How can a small protein hold on to a surface that combines an acidic helix, an exposed strand edge and a hydrophobic patch? Each calls for different chemistry. The target here is an AsnC-family transcriptional regulator from Alphaproteobacteria, possibly just one domain of it.

Target sequence: MQLDDTDRKLIVLLAQNARTPVSELGRRLGIARTTVQARIDRLVTNKVIAGFTIRKGEILKSAIRATVMICVEPNAGASVLSRLKTLAGIESVHTVSGRVDMIVEVSSPSTEALDFVLDQIGQASGVKSSESLIHLSTKIERSG

The starting design is a 68-residue minibinder: DSEEIERLIRYFERRAREEGSRLAELNARRLRKVRRALAAGDPHHQYRAERDPDGDLLVVFRYDRRRR

All structures and binding outcomes here are computed, and none comes from an assay. At the start, the binder's second helix faces the target helix bearing D115 and D119, while its second strand pairs with the target backbone at S130 and S132. Substitutions always refer to the binder, and each variant is compared with the template, the best design so far.

Is D54S likely to strengthen binding? No, it is probably neutral. The loop aspartate only grazes target K139, and serine makes no lasting contact. Binder D52 also lets go of target L136 at no evident cost. The starting design remains the template.

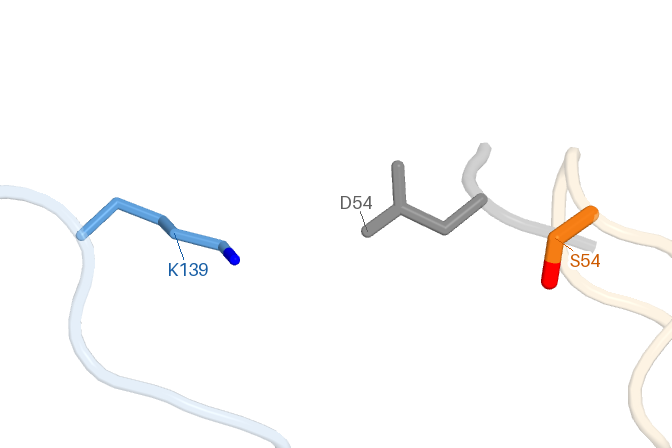
D54S beside target K139, with the old side chain gray, the new one orange and target residues blue. These views use one predicted model apiece and draw its polar contacts as dashes; a bond that most other predictions lack is treated as absent in the text.

Is H44R+R65K predicted to be favourable or unfavourable for binding? Favourable, and this variant becomes the template. Loop position 44 has no steady partner before or after. K65 keeps the arginine's contacts with target Q123, A124 and K128 and adds a hydrogen bond to the V127 backbone. That bond may help, but the effects of the two substitutions cannot be separated.

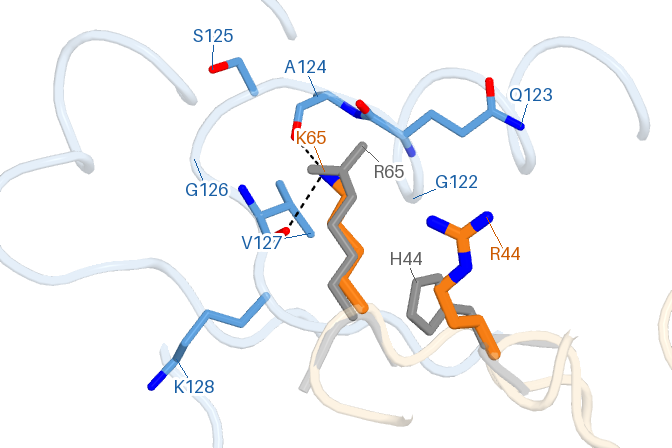
H44R+R65K, with the target segment from G122 to K128.

Quick check on L26I+R30M+K33I+D52A: predicted gain, loss or wash? A large loss, with no reliable placement on the target. In the template, R30 and K33 form salt bridges with target D115 and D119, L26 nestles against T111, L114, D115 and I134, and D52 touches L136. Uncharged replacements facing the acidic helix are a plausible cause, though all four changes are suspects.

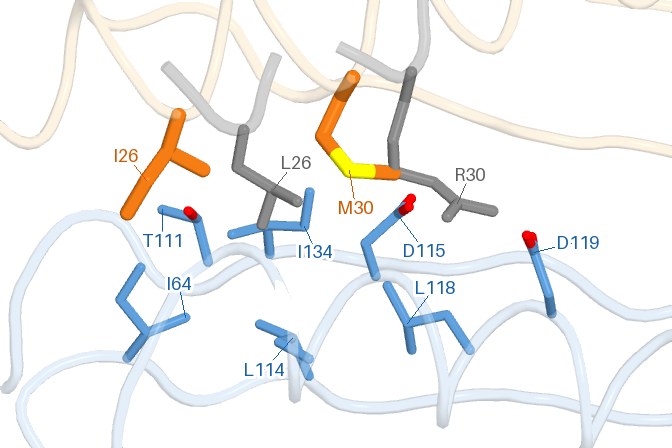
L26I and R30M overlaid on the template's pose, near target L114, D115, D119 and I134.

Weaker or stronger in the model: the binder with R29D+R48N+D64Y+R66S? Much weaker, and its position becomes uncertain. Before the change, binder R29 and R48 pair with target E112 and E131, while D64 and R66 lie against S129 and K128. Removing those salt bridges and facing the acidic helix with an aspartate could explain the drop.

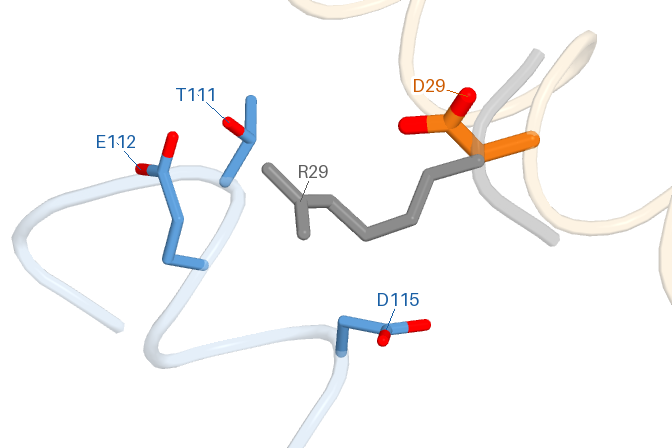
R29D near target T111, E112 and D115.

Is L23Y+E25L+F61Y+D64Y expected to raise, lower or preserve binding? Preserve it, so the template stands. Y23 adds target H135 to the leucine's contacts with I134 and L136. L25 still touches T111, giving up a hydrogen bond there but removing a like charge near E112. Y61 and Y64 keep their predecessors' contacts, which suggests D64Y is not the main problem in the previous variant.

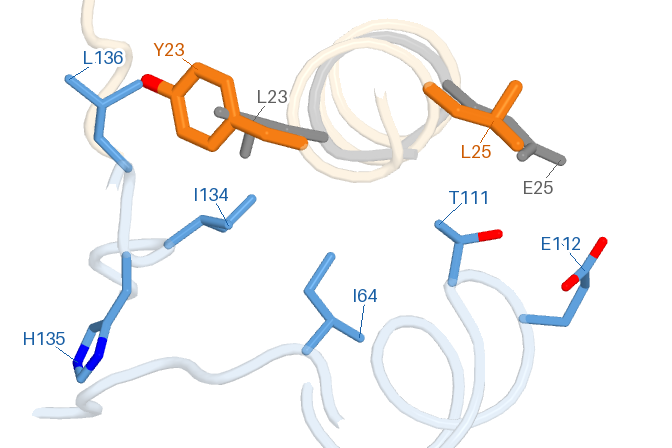
L23Y and E25L among target T111, E112, I134, H135 and L136.

Is L23V+F61L likely to strengthen binding? No, it probably weakens it. The shorter V23 touches target I134 but no longer L136. On the second strand, L61 retains the backbone bond to S132 but loses the ring's contact with I134. Thinner cover over this hydrophobic patch may be responsible, although neither change is tested alone.

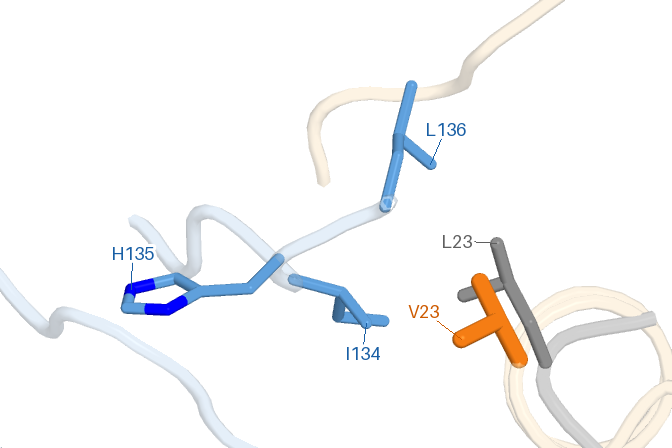
L23V beside target I134, H135 and L136.

Does K33R+Y63K look favourable or unfavourable for predicted binding? Strongly unfavourable, leaving no dependable model of the complex. Template K33 bridges target D115 and D119, while Y63 rests on G122 and Q123 and bonds to S130 through its backbone. Arginine preserves the charge, so losing the aromatic ring is a tempting explanation, but K33R cannot be cleared.

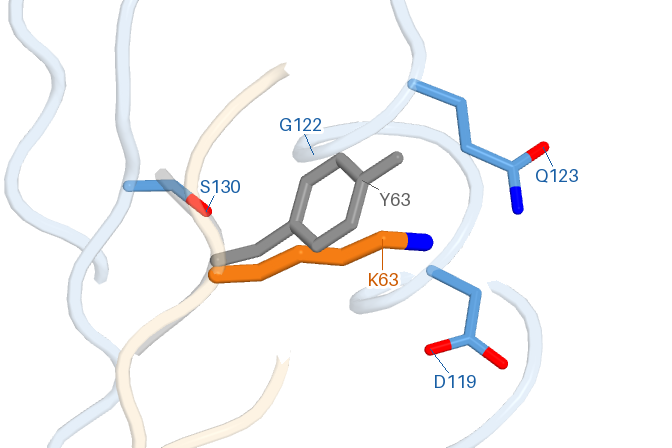
Y63K near target D119, G122, Q123 and S130.

What about N27S: expected gain, loss or wash? A wash, and it is not kept. This helix asparagine only brushes target I134, and the smaller serine has no steady contact, so little seems to be at stake.

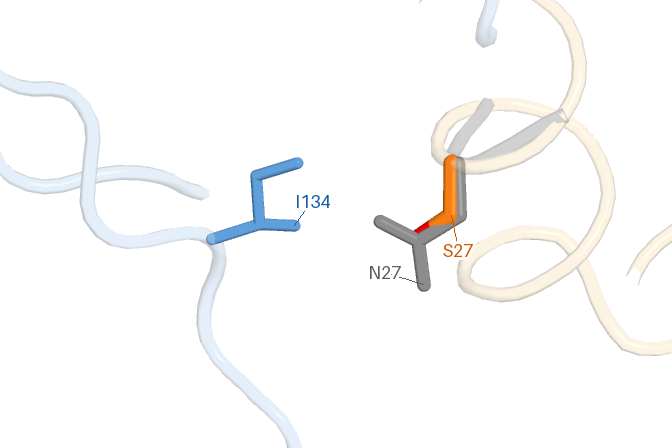
N27S beside target I134.

Is the binder with L23A predicted to be weaker or stronger? Stronger, and it becomes the template. Alanine keeps the contact with target L136 and gives up I134. Elsewhere, binder R62 settles against E131 while R29 loses some contact with E112. These shifts do not clearly explain the gain. Bulk at position 23 appears unnecessary, which casts suspicion on F61L in the earlier pair.

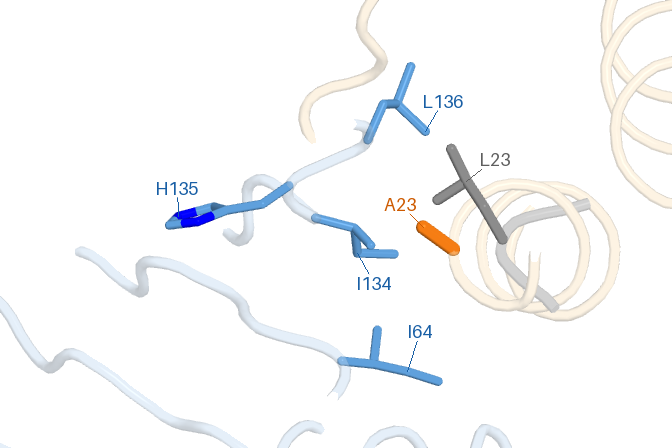
L23A near target I64, I134, H135 and L136.

Should R15K+R22E+R62E+K65E raise, lower or preserve modelled binding? Lower it. E22 loses the arginine's hydrogen bonds to target S62, P109 and T111. E62 replaces a salt bridge to E131 with like charges, and E65 loses the bonds to the Q123, A124 and V127 backbone. Glutamate cannot donate hydrogen bonds to carbonyls as the basic side chains can, which plausibly contributes. K15 gives up only a faint contact with L136.

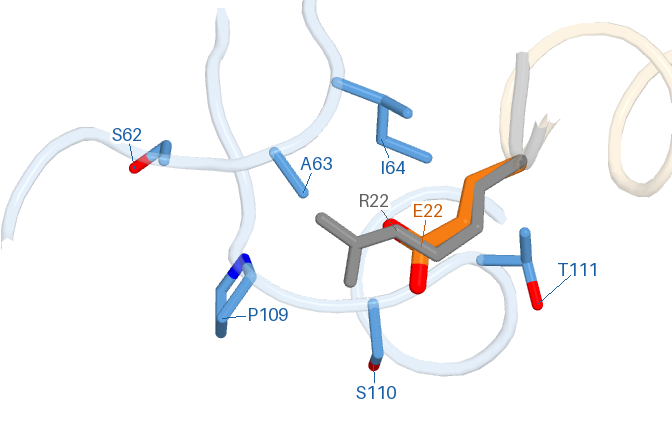
R22E near target S62, I64, P109 and T111.

Is R15L likely to strengthen binding? No, it is probably neutral, and the template is unchanged. From the first helix, arginine scarcely reaches target L136, and leucine finds no regular partner. A hydrophobic side chain presumably offers little this far out.

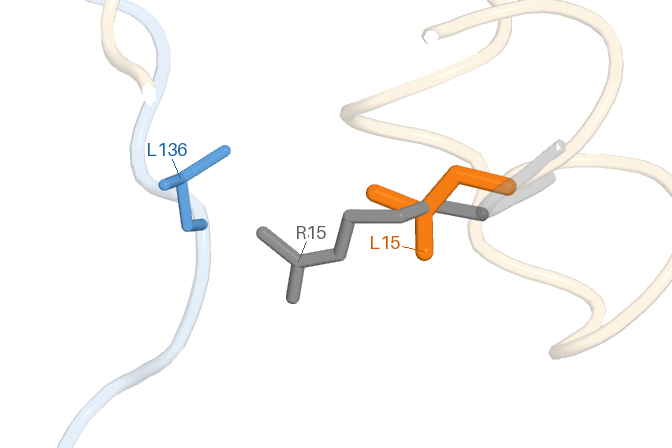
R15L and target L136.

Is N27S+H45R+P53E+R66D computed to be favourable or unfavourable? Favourable, and all four substitutions enter the template. On the first strand, R45 forms a salt bridge to target D119 where histidine had no partner. D66 removes a like charge beside K128 but introduces one near E73. S27 loosens the contact with I134, and position 53 stays off the interface. The charge changes may help, but none is isolated.

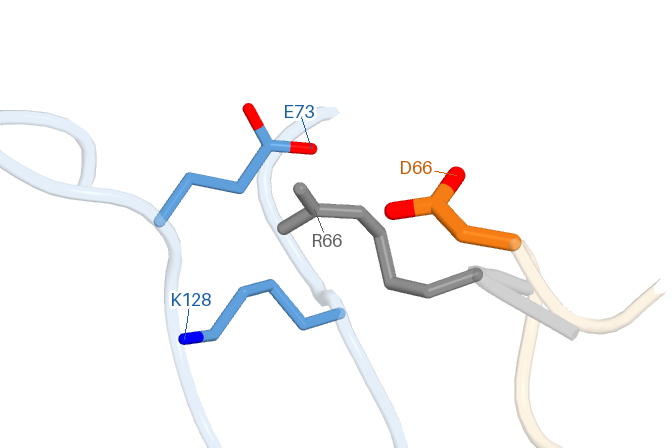
R66D with target E73 and K128.

Quick check on R30Q+K33E: gain, loss or wash in the prediction? A large loss, and the binder can no longer be placed with confidence. Both original side chains pair with target D115 and D119. Neutral glutamine cannot form such salt bridges, and glutamate would be expected to repel the aspartates.

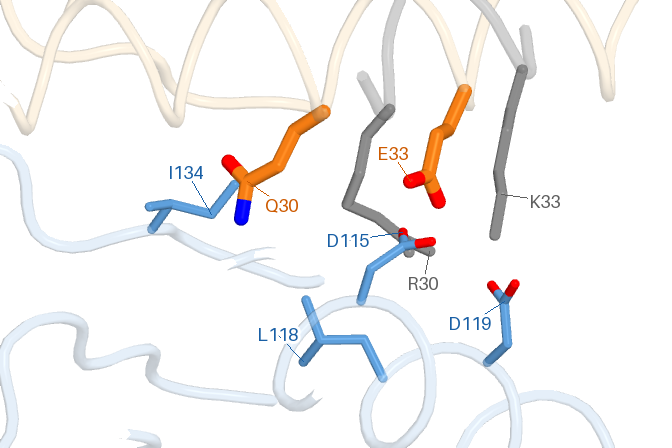
R30Q+K33E overlaid on the template's pose, near target D115, L118 and D119.

Weaker or stronger, by prediction: the binder with R30A? Far weaker. Arginine bridges target D115 and D119, hydrogen-bonds to the D115 backbone and lies along L118. Alanine does none of this and merely skims L136 in a different pose. This single substitution isolates R30 as a key residue, consistent with both earlier variants that replace it.

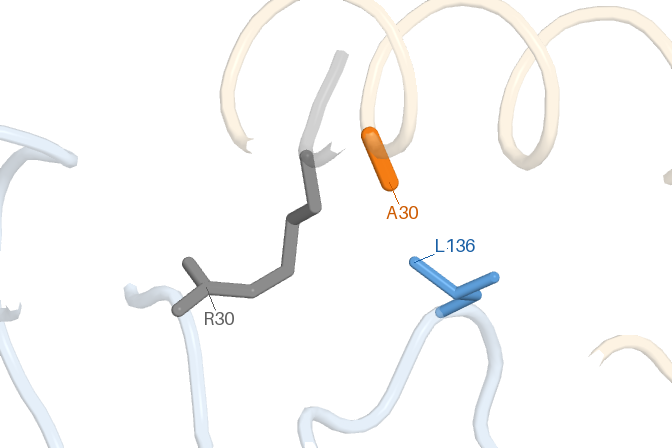
R30A and target L136, with the template overlaid on the variant's pose.

Is S27N+L38R+R45W+R67A predicted to raise, lower or preserve binding? Preserve it, so the template stays. W45 leans on target D119 in place of the salt bridge, position 27 remains marginal, and positions 38 and 67 stay out of contact. The R45 bridge thus seems dispensable, though small gains elsewhere, such as binder R22 touching target T111, could mask a cost.

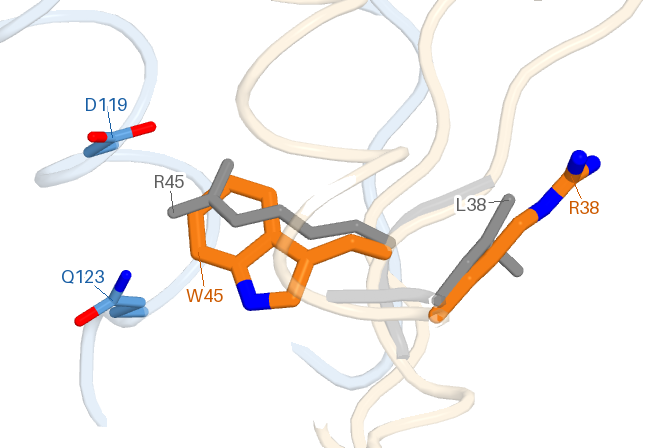
R45W and L38R, with target D119 and Q123.

Is K65R likely to strengthen binding? No, it is probably neutral, and lysine stays. Arginine keeps the backbone bonds to target A124, V127 and K128 and adds one to Q123. Either basic residue seems to suit this loop, so the earlier gain from H44R+R65K cannot simply be credited to lysine.

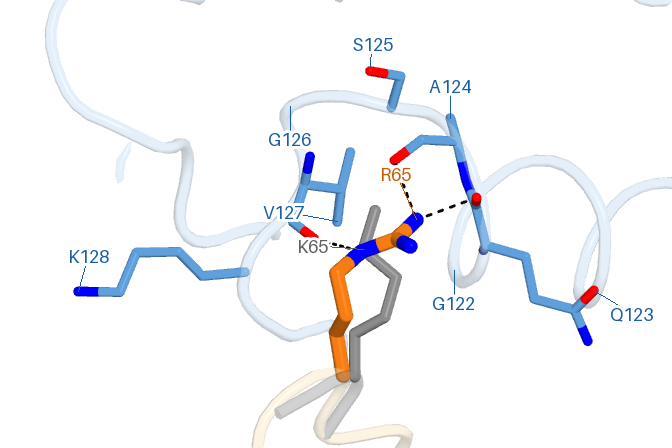
K65R beside the target segment from G122 to K128.

Is R22Y+K33R+R48S+R62T expected to be favourable or unfavourable? Very unfavourable. Y22 loses target I64 and the P109 backbone, only grazing A63. R33 pairs with D115 but no longer D119, and S48 and T62 both give up salt bridges to E131. Weakening several anchors at once probably explains the drop, though their shares are unknown.

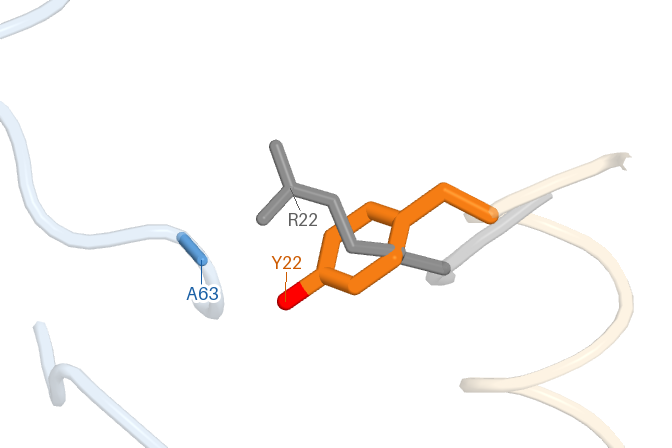
R22Y and target A63, with the template overlaid on the variant's pose.

The best design overall carries L23A+N27S+H44R+H45R+P53E+R65K+R66D. It is predicted to bind far better than the starting design, with a confidently modelled interface.

Final sequence: DSEEIERLIRYFERRAREEGSRAAELSARRLRKVRRALAAGDPRRQYRAERDEDGDLLVVFRYDKDRR

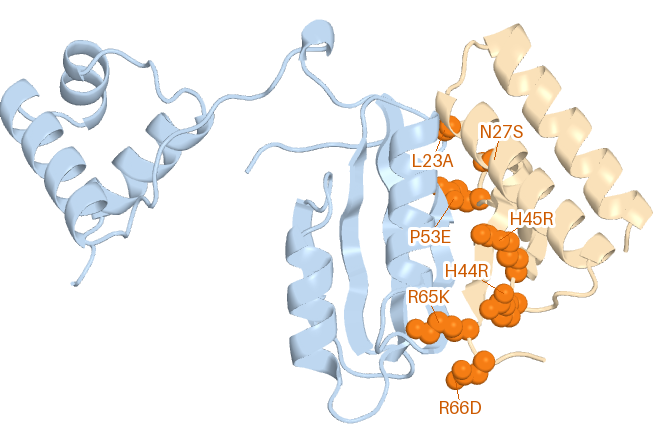
The final complex, with the target pale blue, the binder pale orange and side chains that differ from the start as orange spheres.

Against this target, the predictions favour positive charge facing the acidic residues. The firmest case is binder R30, which engages target D115 and D119 and lies along L118. K33 shares those aspartates, R29 meets E112, and R48 and R62 meet E131, although these positions are only changed in combination. Arginine at 22 and lysine or arginine at 65 supply hydrogen bonds to the target backbone.

The predictions also favour keeping the strand pairing with target S130 and S132, with aromatic side chains at binder 61 and 63 to cover target I134 and G122/Q123. Binder L26 sits against target L114 and I134, while alanine suffices at 23 beside target L136. Binder positions 15, 27 and 54 look tolerant. The changes to avoid are replacing R30, removing basic residues or adding acidic ones opposite the target's carboxylates, and stripping the aromatic rings from the pairing strand.